# Nanobody substitutions at a crustacean profilin surface

The target was profilin, an actin-binding protein, from Eumalacostraca. The site posed a problem of mixed chemistry: aromatic and aliphatic side chains lay among acidic and basic ones, on strands bordered by loops and helices. A binder had to cover the nonpolar parts without leaving nearby polar groups short of partners.

All structures and effects on binding described here came from calculation, not experiment.

Target sequence: MPTREELVKLSSSFADQGNLAMSGVHIGGEKFFYLSGTDKVIRCKKGKSGMHSMKTLQTILVAVFEEPIQHPQVANVVESLGDYLISMSY

Starting nanobody: QVQLVESGGGLVQPGGRLRLSCAASGFTISKNNMQWYRQSPGTERELVAAILAVGGKTDYGDSVKGRFTISRDNAKTTVYLEMNSLKPEDTATYYCSAIIDYDEYWGRGTQVTVSS

The predicted pose of the binder on its target:
């Protein structure tokens, strides 16, 4: 389970992803390797597990997954929900 | 086809400098995170420097911060690593990498040897 501190750190990282290549992203005490991001999206991987996060106007969405679930499937679901929330001003 | 080709390695004395180049093709370098790793025999590869697509921010490993500078030239589709104040512990094979979508791509590497 992600901690409050982990989620606060992740939330603040969307504005400044400069340190993520070295630090990674910690979720549930596990360090995920930073793959890439946009101003709204952060993508990470840890072996057969992955993390996909999207910032909306008032929330962050965080999905952690592992094989056989693939990152593109998760990205589609998370970003569709995130886009909907943004359209509702969330 | 994604390709990354490193060059500019060589033998240099301690305190010297080198500039590595990573010629990239098959993708847009300004839209993808680009990285330099290094590896000495018998060790795990080490992330040395990164330049992010988002905002163009740079990040460095503690052992090279202040001495190495990563940059990119989008017109030449090339990523650089400027290495100053080189030390024997910087001796390694240096690899350029790119993260495209959900996958990591690697070059063949270029050897840097720092020896007096």
């Amino acid at each position: 389970m992600p901690t409050r501190e982990e989620l606060v750190k992740l939330s603040s990282s969307f504005a400044d992803q400069g340190n993520l290549a070295m630090s990674g992203v910690h979720i549930g005490g596990e360090k995920f390797f930073y793959l890439s991001g946009t101003d709204k999206v952060i993508r990470c991987k840890k072996g057969k597990s992955g993390m996909h996060s999207m910032k909306t106007l008032q929330t962050i969405l965080v999905a952690v997954f592992e094989e056989p679930i693939q990152h593109p499937q998760v990205a589609n679901v998370v970003e569709s929900l995130g886009d909907y929330l943004i359209s509702m001003s969330y | 086809q994604v390709q990354l080709v490193e060059s500019g390695g060589g033998l240099v004395q301690p305190g010297g400098r080198l500039r590595l180049s990573c010629a990239a093709s098959g993708f847009t370098i300004s839209k993808n995170n680009m990285q330099w790793y290094r590896q000495s025999p018998g060790t795990e590869r080490e992330l040395v420097a990164a330049i992010l697509a988002v905002g163009g921010k740079t990040d460095y490993g503690d052992s090279v911060k202040g001495r190495f500078t990563i940059s990119r030239d989008n017109a030449k589709t090339t990523v650089y690593l400027e290495m100053n104040s080189l030390k024997p512990e910087d001796t390694a094979t240096y690899y350029c990498s790119a993260i495209i979508d959900y996958d990591e791509y690697w070059g063949r590497g270029t050897q840097v040897t720092v020896s007096s």

Residues are numbered sequentially along each chain, not by an antibody convention. In the starting model, the binder's CDR1 residue Asn33 hydrogen-bonded to the backbone of target Leu35. Framework Leu47 and the CDR2 residues Leu52, Lys57 and Asp59 covered target Gln17, Gly18, Asn19, Ala21, Met22 and Tyr34. From CDR3, Ile99, Tyr102 and Glu104 met target Phe33, Leu35, Arg43, His71 and Pro72. Each variant was compared with the parent sequence, meaning the best design up to that point.

## D101N + Y102V

With D101N + Y102V in CDR3, predicted affinity was lower. Binder Tyr102 had rested against target Arg43, His71 and Pro72, while Asp101 only grazed Ser36. The variant could not be placed reliably. Valine probably lacked the reach and flat face of the ring, although the two substitutions were not separated.

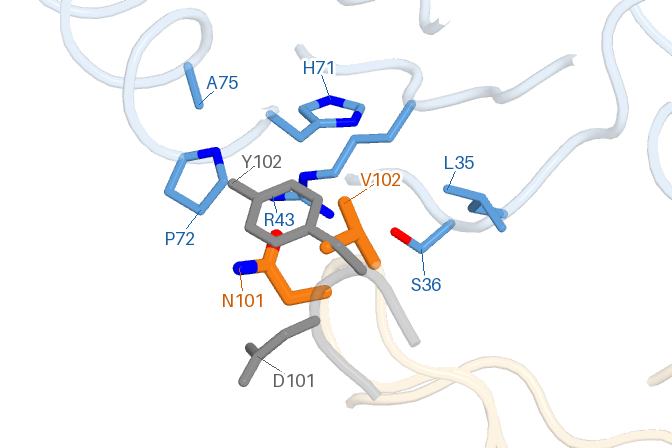
D101N + Y102V near target Ser36, Arg43, His71 and Pro72, with old side chains gray, new ones orange and target residues blue. Dashes in these pictures mark polar contacts in a single prediction; the description keeps to bonds found in a majority of the models.

## E104G

E104G scored far below the parent sequence. Binder Glu104 had lain against target Phe33, and with glycine the binding position became uncertain. Removing the side chain may have both uncovered the ring and loosened CDR3.

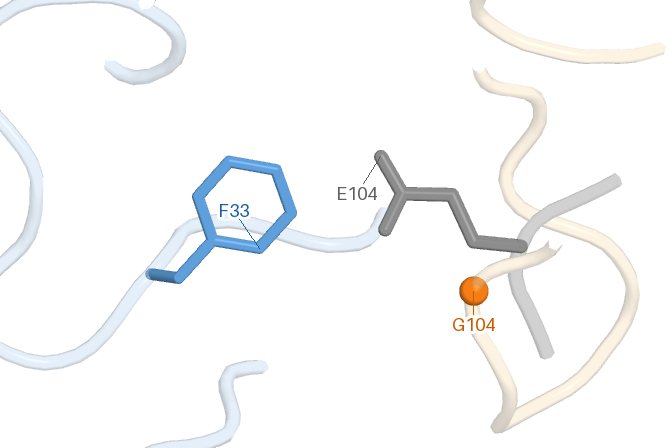
E104G beside target Phe33.

## N33L + E104Q

The modelled interface improved with N33L + E104Q, and both were carried forward. Binder residue 33 traded its hydrogen bond to the Leu35 backbone for nonpolar contact with target Tyr34. Gln104 kept no consistent contact, while binder Leu47 lost target Ala21 and Ile99 lost Phe33. Covering Tyr34 or removing a charge could have helped, but the contacts did not settle which.

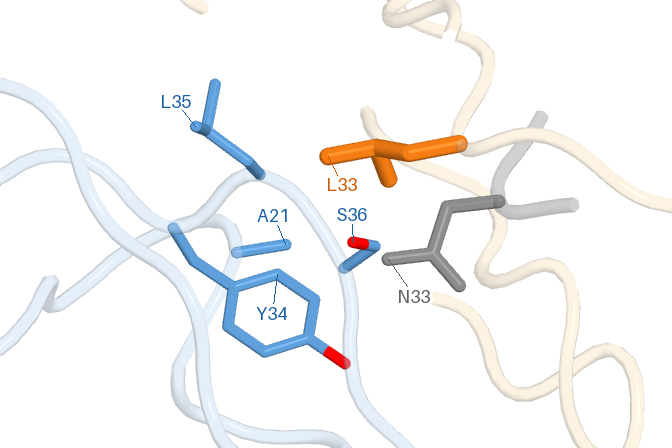
N33L among target Ala21, Tyr34, Leu35 and Ser36.

## L52E + K57Q

Computed binding went down sharply with L52E + K57Q, in CDR2. In the parent sequence, Leu52 touched target Gln17 and Gly18, and Lys57 lay against Gly18 and formed a salt bridge with Asp16. The variant had no dependable binding geometry. Losing a positive charge and adding a negative one near Asp16 plausibly hurt, as could losing the leucine's nonpolar surface.

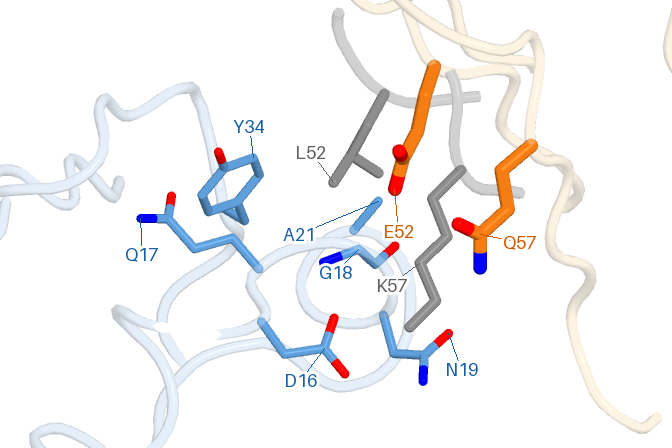
L52E + K57Q near target Asp16, Gln17, Gly18 and Tyr34.

## L33Y + D101S

L33Y + D101S was disfavored by the calculation. Binder Tyr33 reached target Ala21 and Leu35 as well as the Tyr34 that leucine had touched, but Lys57 lost Gly18. Neither aspartate nor serine at 101 engaged the target consistently. The wider contact at 33 thus did not guarantee a better result.

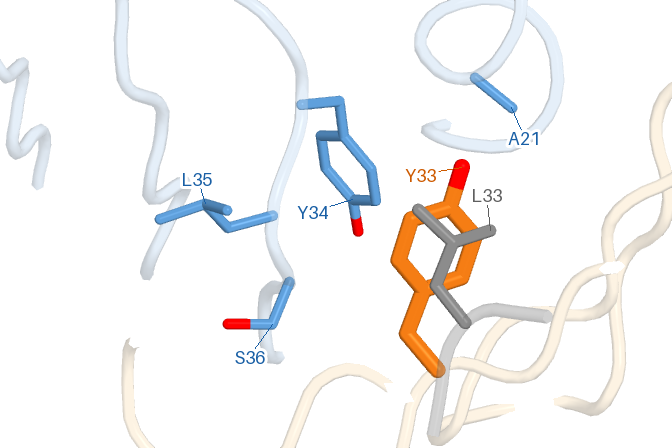
L33Y with target Ala21, Tyr34, Leu35 and Ser36.

## L33H

L33H left predicted affinity essentially unchanged. Histidine kept the contact with target Tyr34 and restored the hydrogen bond to the Leu35 backbone, and binder Ile99 regained Phe33. The cost of desolvating a polar ring may have offset these gains. Leucine was retained.

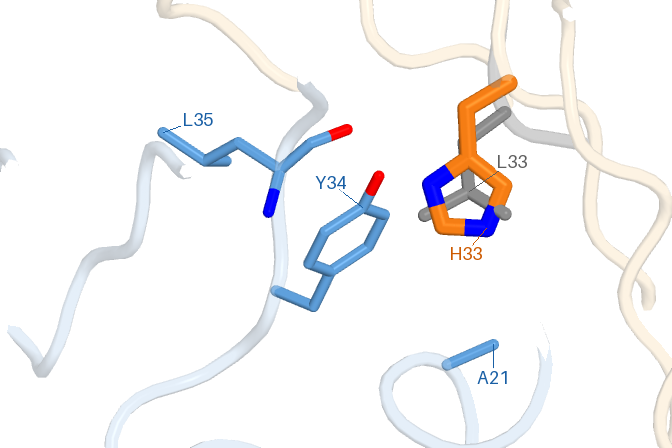
L33H next to target Ala21, Tyr34 and Leu35.

## V54L + G55K

Predicted affinity was much higher with V54L + G55K, which became the parent sequence. Binder Val54 had only brushed target Gly37, whereas the longer leucine settled against Gln17 and Thr38. Ile99 also recovered Phe33. Residue 55 made no lasting contact as glycine or lysine, so the leucine's reach was the more visible explanation, though lysine could have altered the loop's shape or electrostatics.

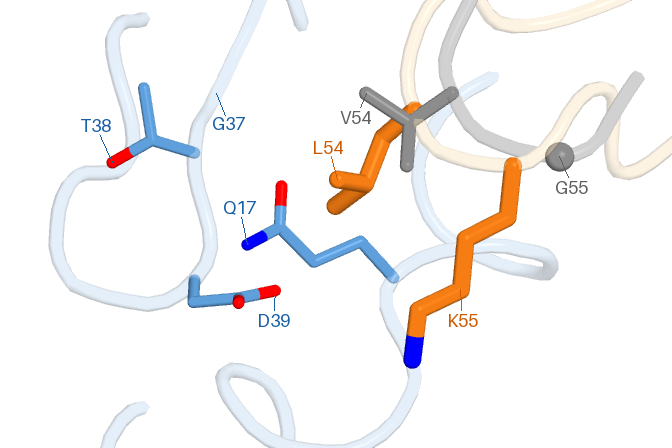
V54L + G55K by target Gln17, Gly37, Thr38 and Asp39.

## L54T

L54T scored below the parent sequence. Threonine gave up target Gln17 and Thr38 and merely skimmed Gly37, as valine had. Because Lys55 was still present, this variant showed that Leu54 contributed in its own right. A short, β-branched side chain apparently could not span the gap.

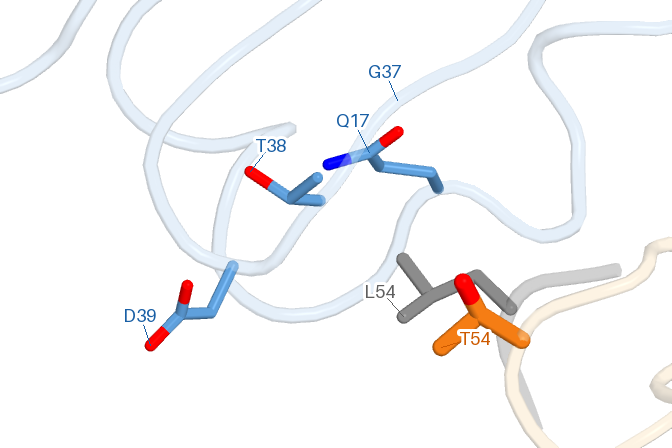
L54T by target Gln17, Gly37, Thr38 and Asp39.

## T58Q

The calculation was indifferent to T58Q, and it was not kept. Both side chains had only marginal contact with target Gly18. Binder Asp59 gained contact with Asn19 and a hydrogen bond to the Met22 backbone, while Ile99 lost Phe33. Position 58 seemed peripheral.

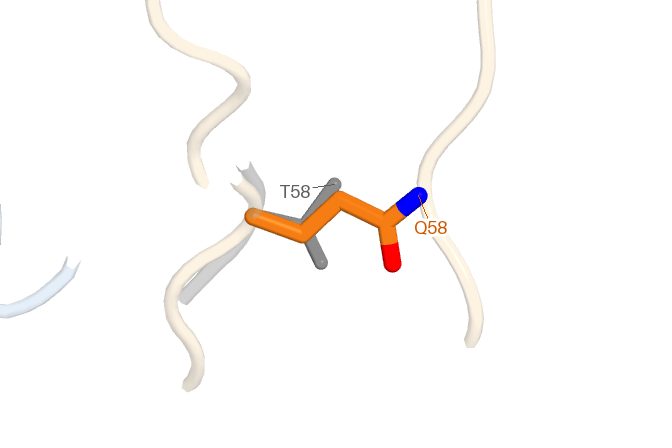
T58Q, with no target residue close enough to be drawn.

## L33P + I99L

The modelled interface deteriorated severely with L33P + I99L. Binder Leu33 had covered target Tyr34, and Ile99 had covered Phe33 and Leu35; the variant yielded no trustworthy placement. Proline removes a backbone NH and may have distorted CDR1, while leucine's different branching may have fitted poorly at 99.

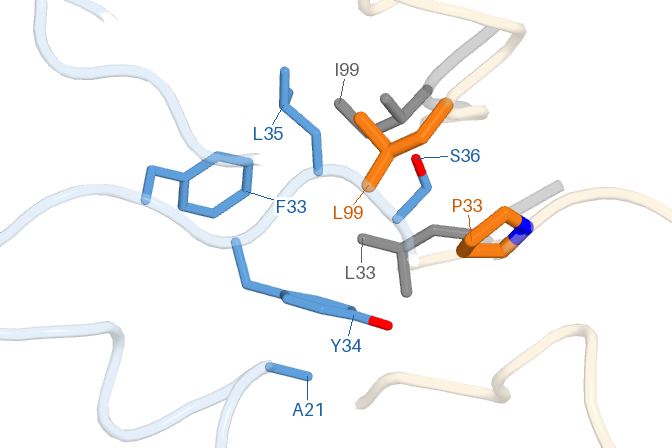
L33P + I99L facing target Phe33, Tyr34, Leu35 and Ser36.

## L33D + Q104E

L33D + Q104E was strongly disfavored by the calculation. Binder Asp33 touched target Ser36 instead of Tyr34. Glu104 was only faintly in contact with Phe33, like glutamine, and with Lys45. The backbone of binder Tyr102 lost a hydrogen bond to Lys45, although Asp59 gained one to the Met22 backbone. Either new carboxylate might have shed water without finding a compensating partner.

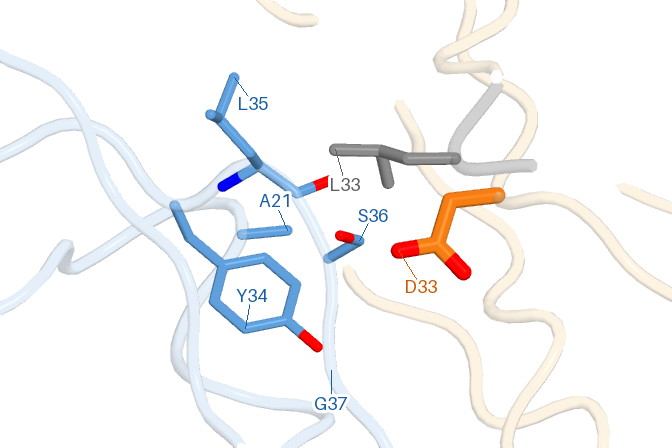
L33D near target Tyr34, Leu35, Ser36 and Gly37.

## L33Y

L33Y alone scored about level with the parent sequence and was not adopted. Tyrosine again extended from target Tyr34 to Ala21 and Leu35. Binder Asp59 gained Ala21 and a hydrogen bond to the Met22 backbone, but the Tyr102 backbone lost its bond to Lys45. This tolerance pointed to D101S as the liability in the earlier pair, although the parent sequence had since changed.

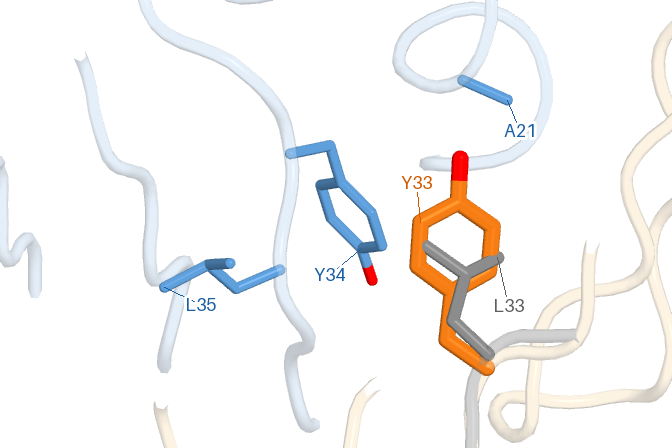
L33Y against target Ala21, Tyr34 and Leu35.

## L52E + I99L

Computed binding dropped steeply with L52E + I99L. Binder Glu52 touched target Gly18 in place of Gln17 and Tyr34, and Leu99 held Leu35 but lost Phe33. Leu33 newly reached Ala21 and Lys55 hydrogen-bonded to the Ala15 backbone, without making up the difference. Both substitutions removed nonpolar cover from a target ring, a likely shared cost.

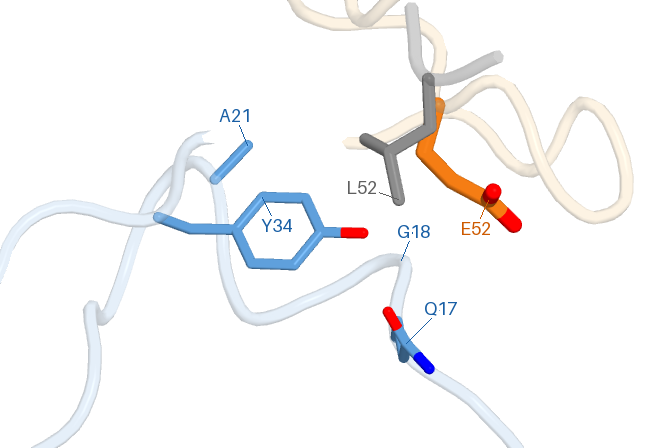
L52E among target Gln17, Gly18, Ala21 and Tyr34.

## L52D + I99F

For L52D + I99F, predicted affinity was much lower. Binder Asp52 stayed against target Tyr34 and hydrogen-bonded to it, but no longer reached Gln17. Phe99, despite its size, kept Leu35 and lost Phe33. One hydrogen bond may not have paid for burying a charge, and shape seemed to matter more than bulk at 99; the effects could not be apportioned.

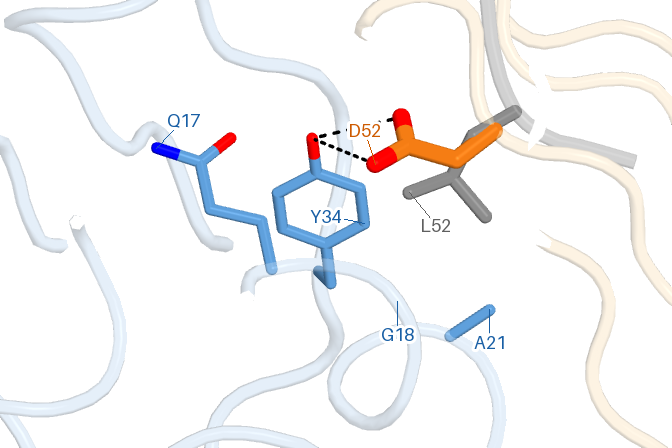
L52D among target Gln17, Gly18, Ala21 and Tyr34.

## L33N

Computed binding went up with L33N, and this return to the starting residue was carried forward. Asparagine exchanged contact with target Tyr34 for the hydrogen bond to the Leu35 backbone. Binder Leu47 regained Ala21, and Asp59 gained Asn19. Histidine had made that bond without benefit in an earlier parent, so asparagine's compactness may also have helped its neighbours settle. The result suggested that E104Q drove the earlier gain of N33L + E104Q, though CDR2 differed then.

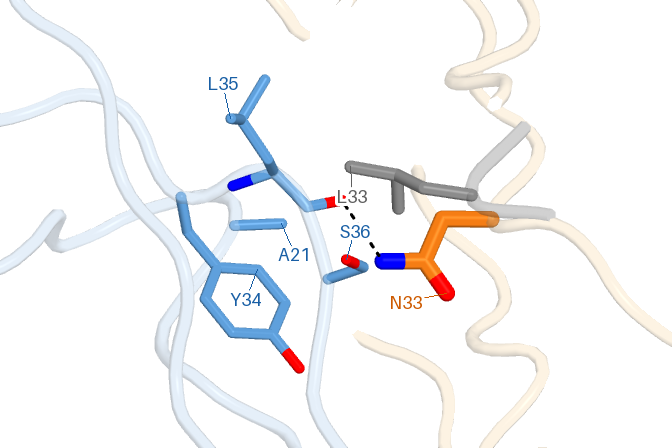
L33N alongside target Ala21, Tyr34, Leu35 and Ser36.

## L52Q + D59N

L52Q + D59N scored well below the parent sequence. Binder Gln52 lost target Gln17 and Tyr34 and found no stable replacement. Asn59 kept Met22 and exchanged Asn19 for a hydrogen bond to the Gly18 backbone. Leu54 also came away from Gln17 and Thr38, suggesting a wider disturbance of CDR2. Since glutamine is neutral, added negative charge could not explain every loss involving position 52.

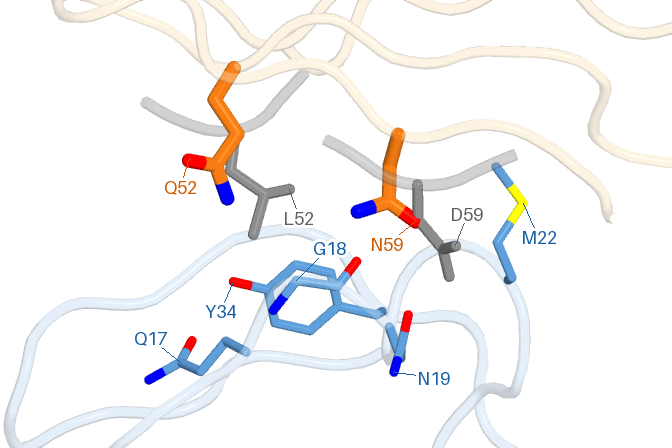
L52Q + D59N near target Gln17, Gly18, Asn19, Met22 and Tyr34.

## D101E + D103Y

The modelled interface deteriorated with D101E + D103Y. Binder residue 101 still only grazed target Ser36, and Tyr103 lost the aspartate's slight contact with Lys45. Asn33 gained Ser36 and Tyr102 gained Ala75, while Asp59 lost Asn19. A weakened attraction to Lys45 was possible, but these small shifts did not clearly explain the result.

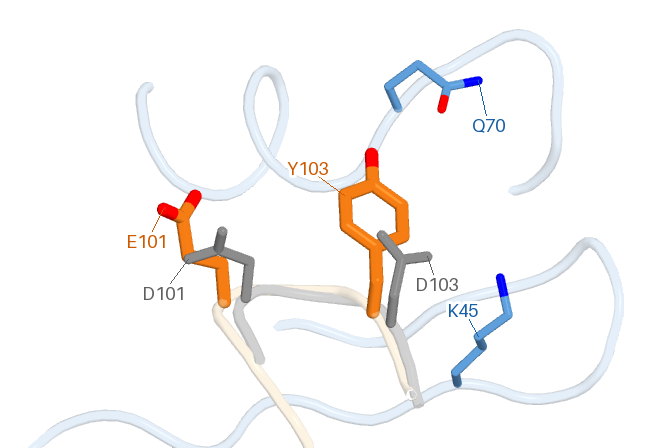
D101E + D103Y near target Lys45 and Gln70.

## The resulting design

The best design was the L33N variant, which differed from the start by V54L + G55K + E104Q. It scored far above the starting nanobody and had a confidently predicted interface, in which Gln104 lay against target Phe33.

Final sequence: QVQLVESGGGLVQPGGRLRLSCAASGFTISKNNMQWYRQSPGTERELVAAILALKGKTDYGDSVKGRFTISRDNAKTTVYLEMNSLKPEDTATYYCSAIIDYDQYWGRGTQVTVSS

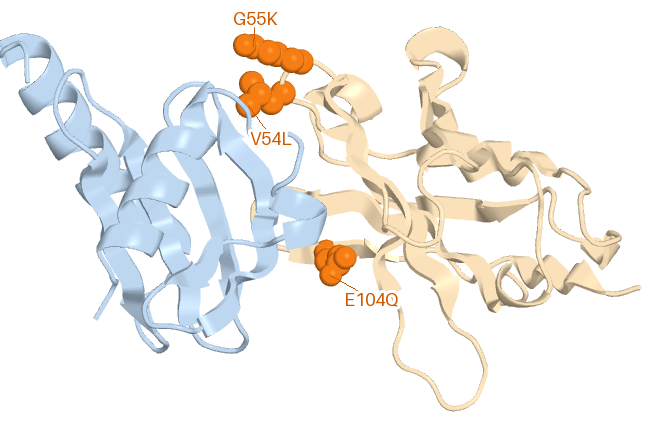
The final complex, with the target pale blue, the binder pale orange and side chains that differ from the start as orange spheres.

## What the predictions favored at this site

The predictions favored aliphatic side chains on the binder: Leu54 reaching target Gln17 and Thr38, Leu52 over Gln17 and Tyr34, and Ile99 across Phe33 and Leu35. Only Leu54 was tested singly. Position 33 did best with a small, neutral amide bonded to the Leu35 backbone, though leucine, histidine and tyrosine were tolerated. Position 104 needed a side chain near Phe33, probably best uncharged. Tyr102 against Arg43, His71 and Pro72, together with Leu47, Lys57 and Asp59 along the Gly18 to Met22 stretch, completed the interface.

The calculation disfavored threonine at 54 and glycine at 104. Patterns to avoid on the weaker evidence of paired substitutions were polar or acidic residues at 52, proline or aspartate at 33, leucine or phenylalanine at 99, loss of the ring at 102, and replacement of Asp101 or Asp103. Extra contacts or hydrogen bonds did not by themselves raise predicted affinity.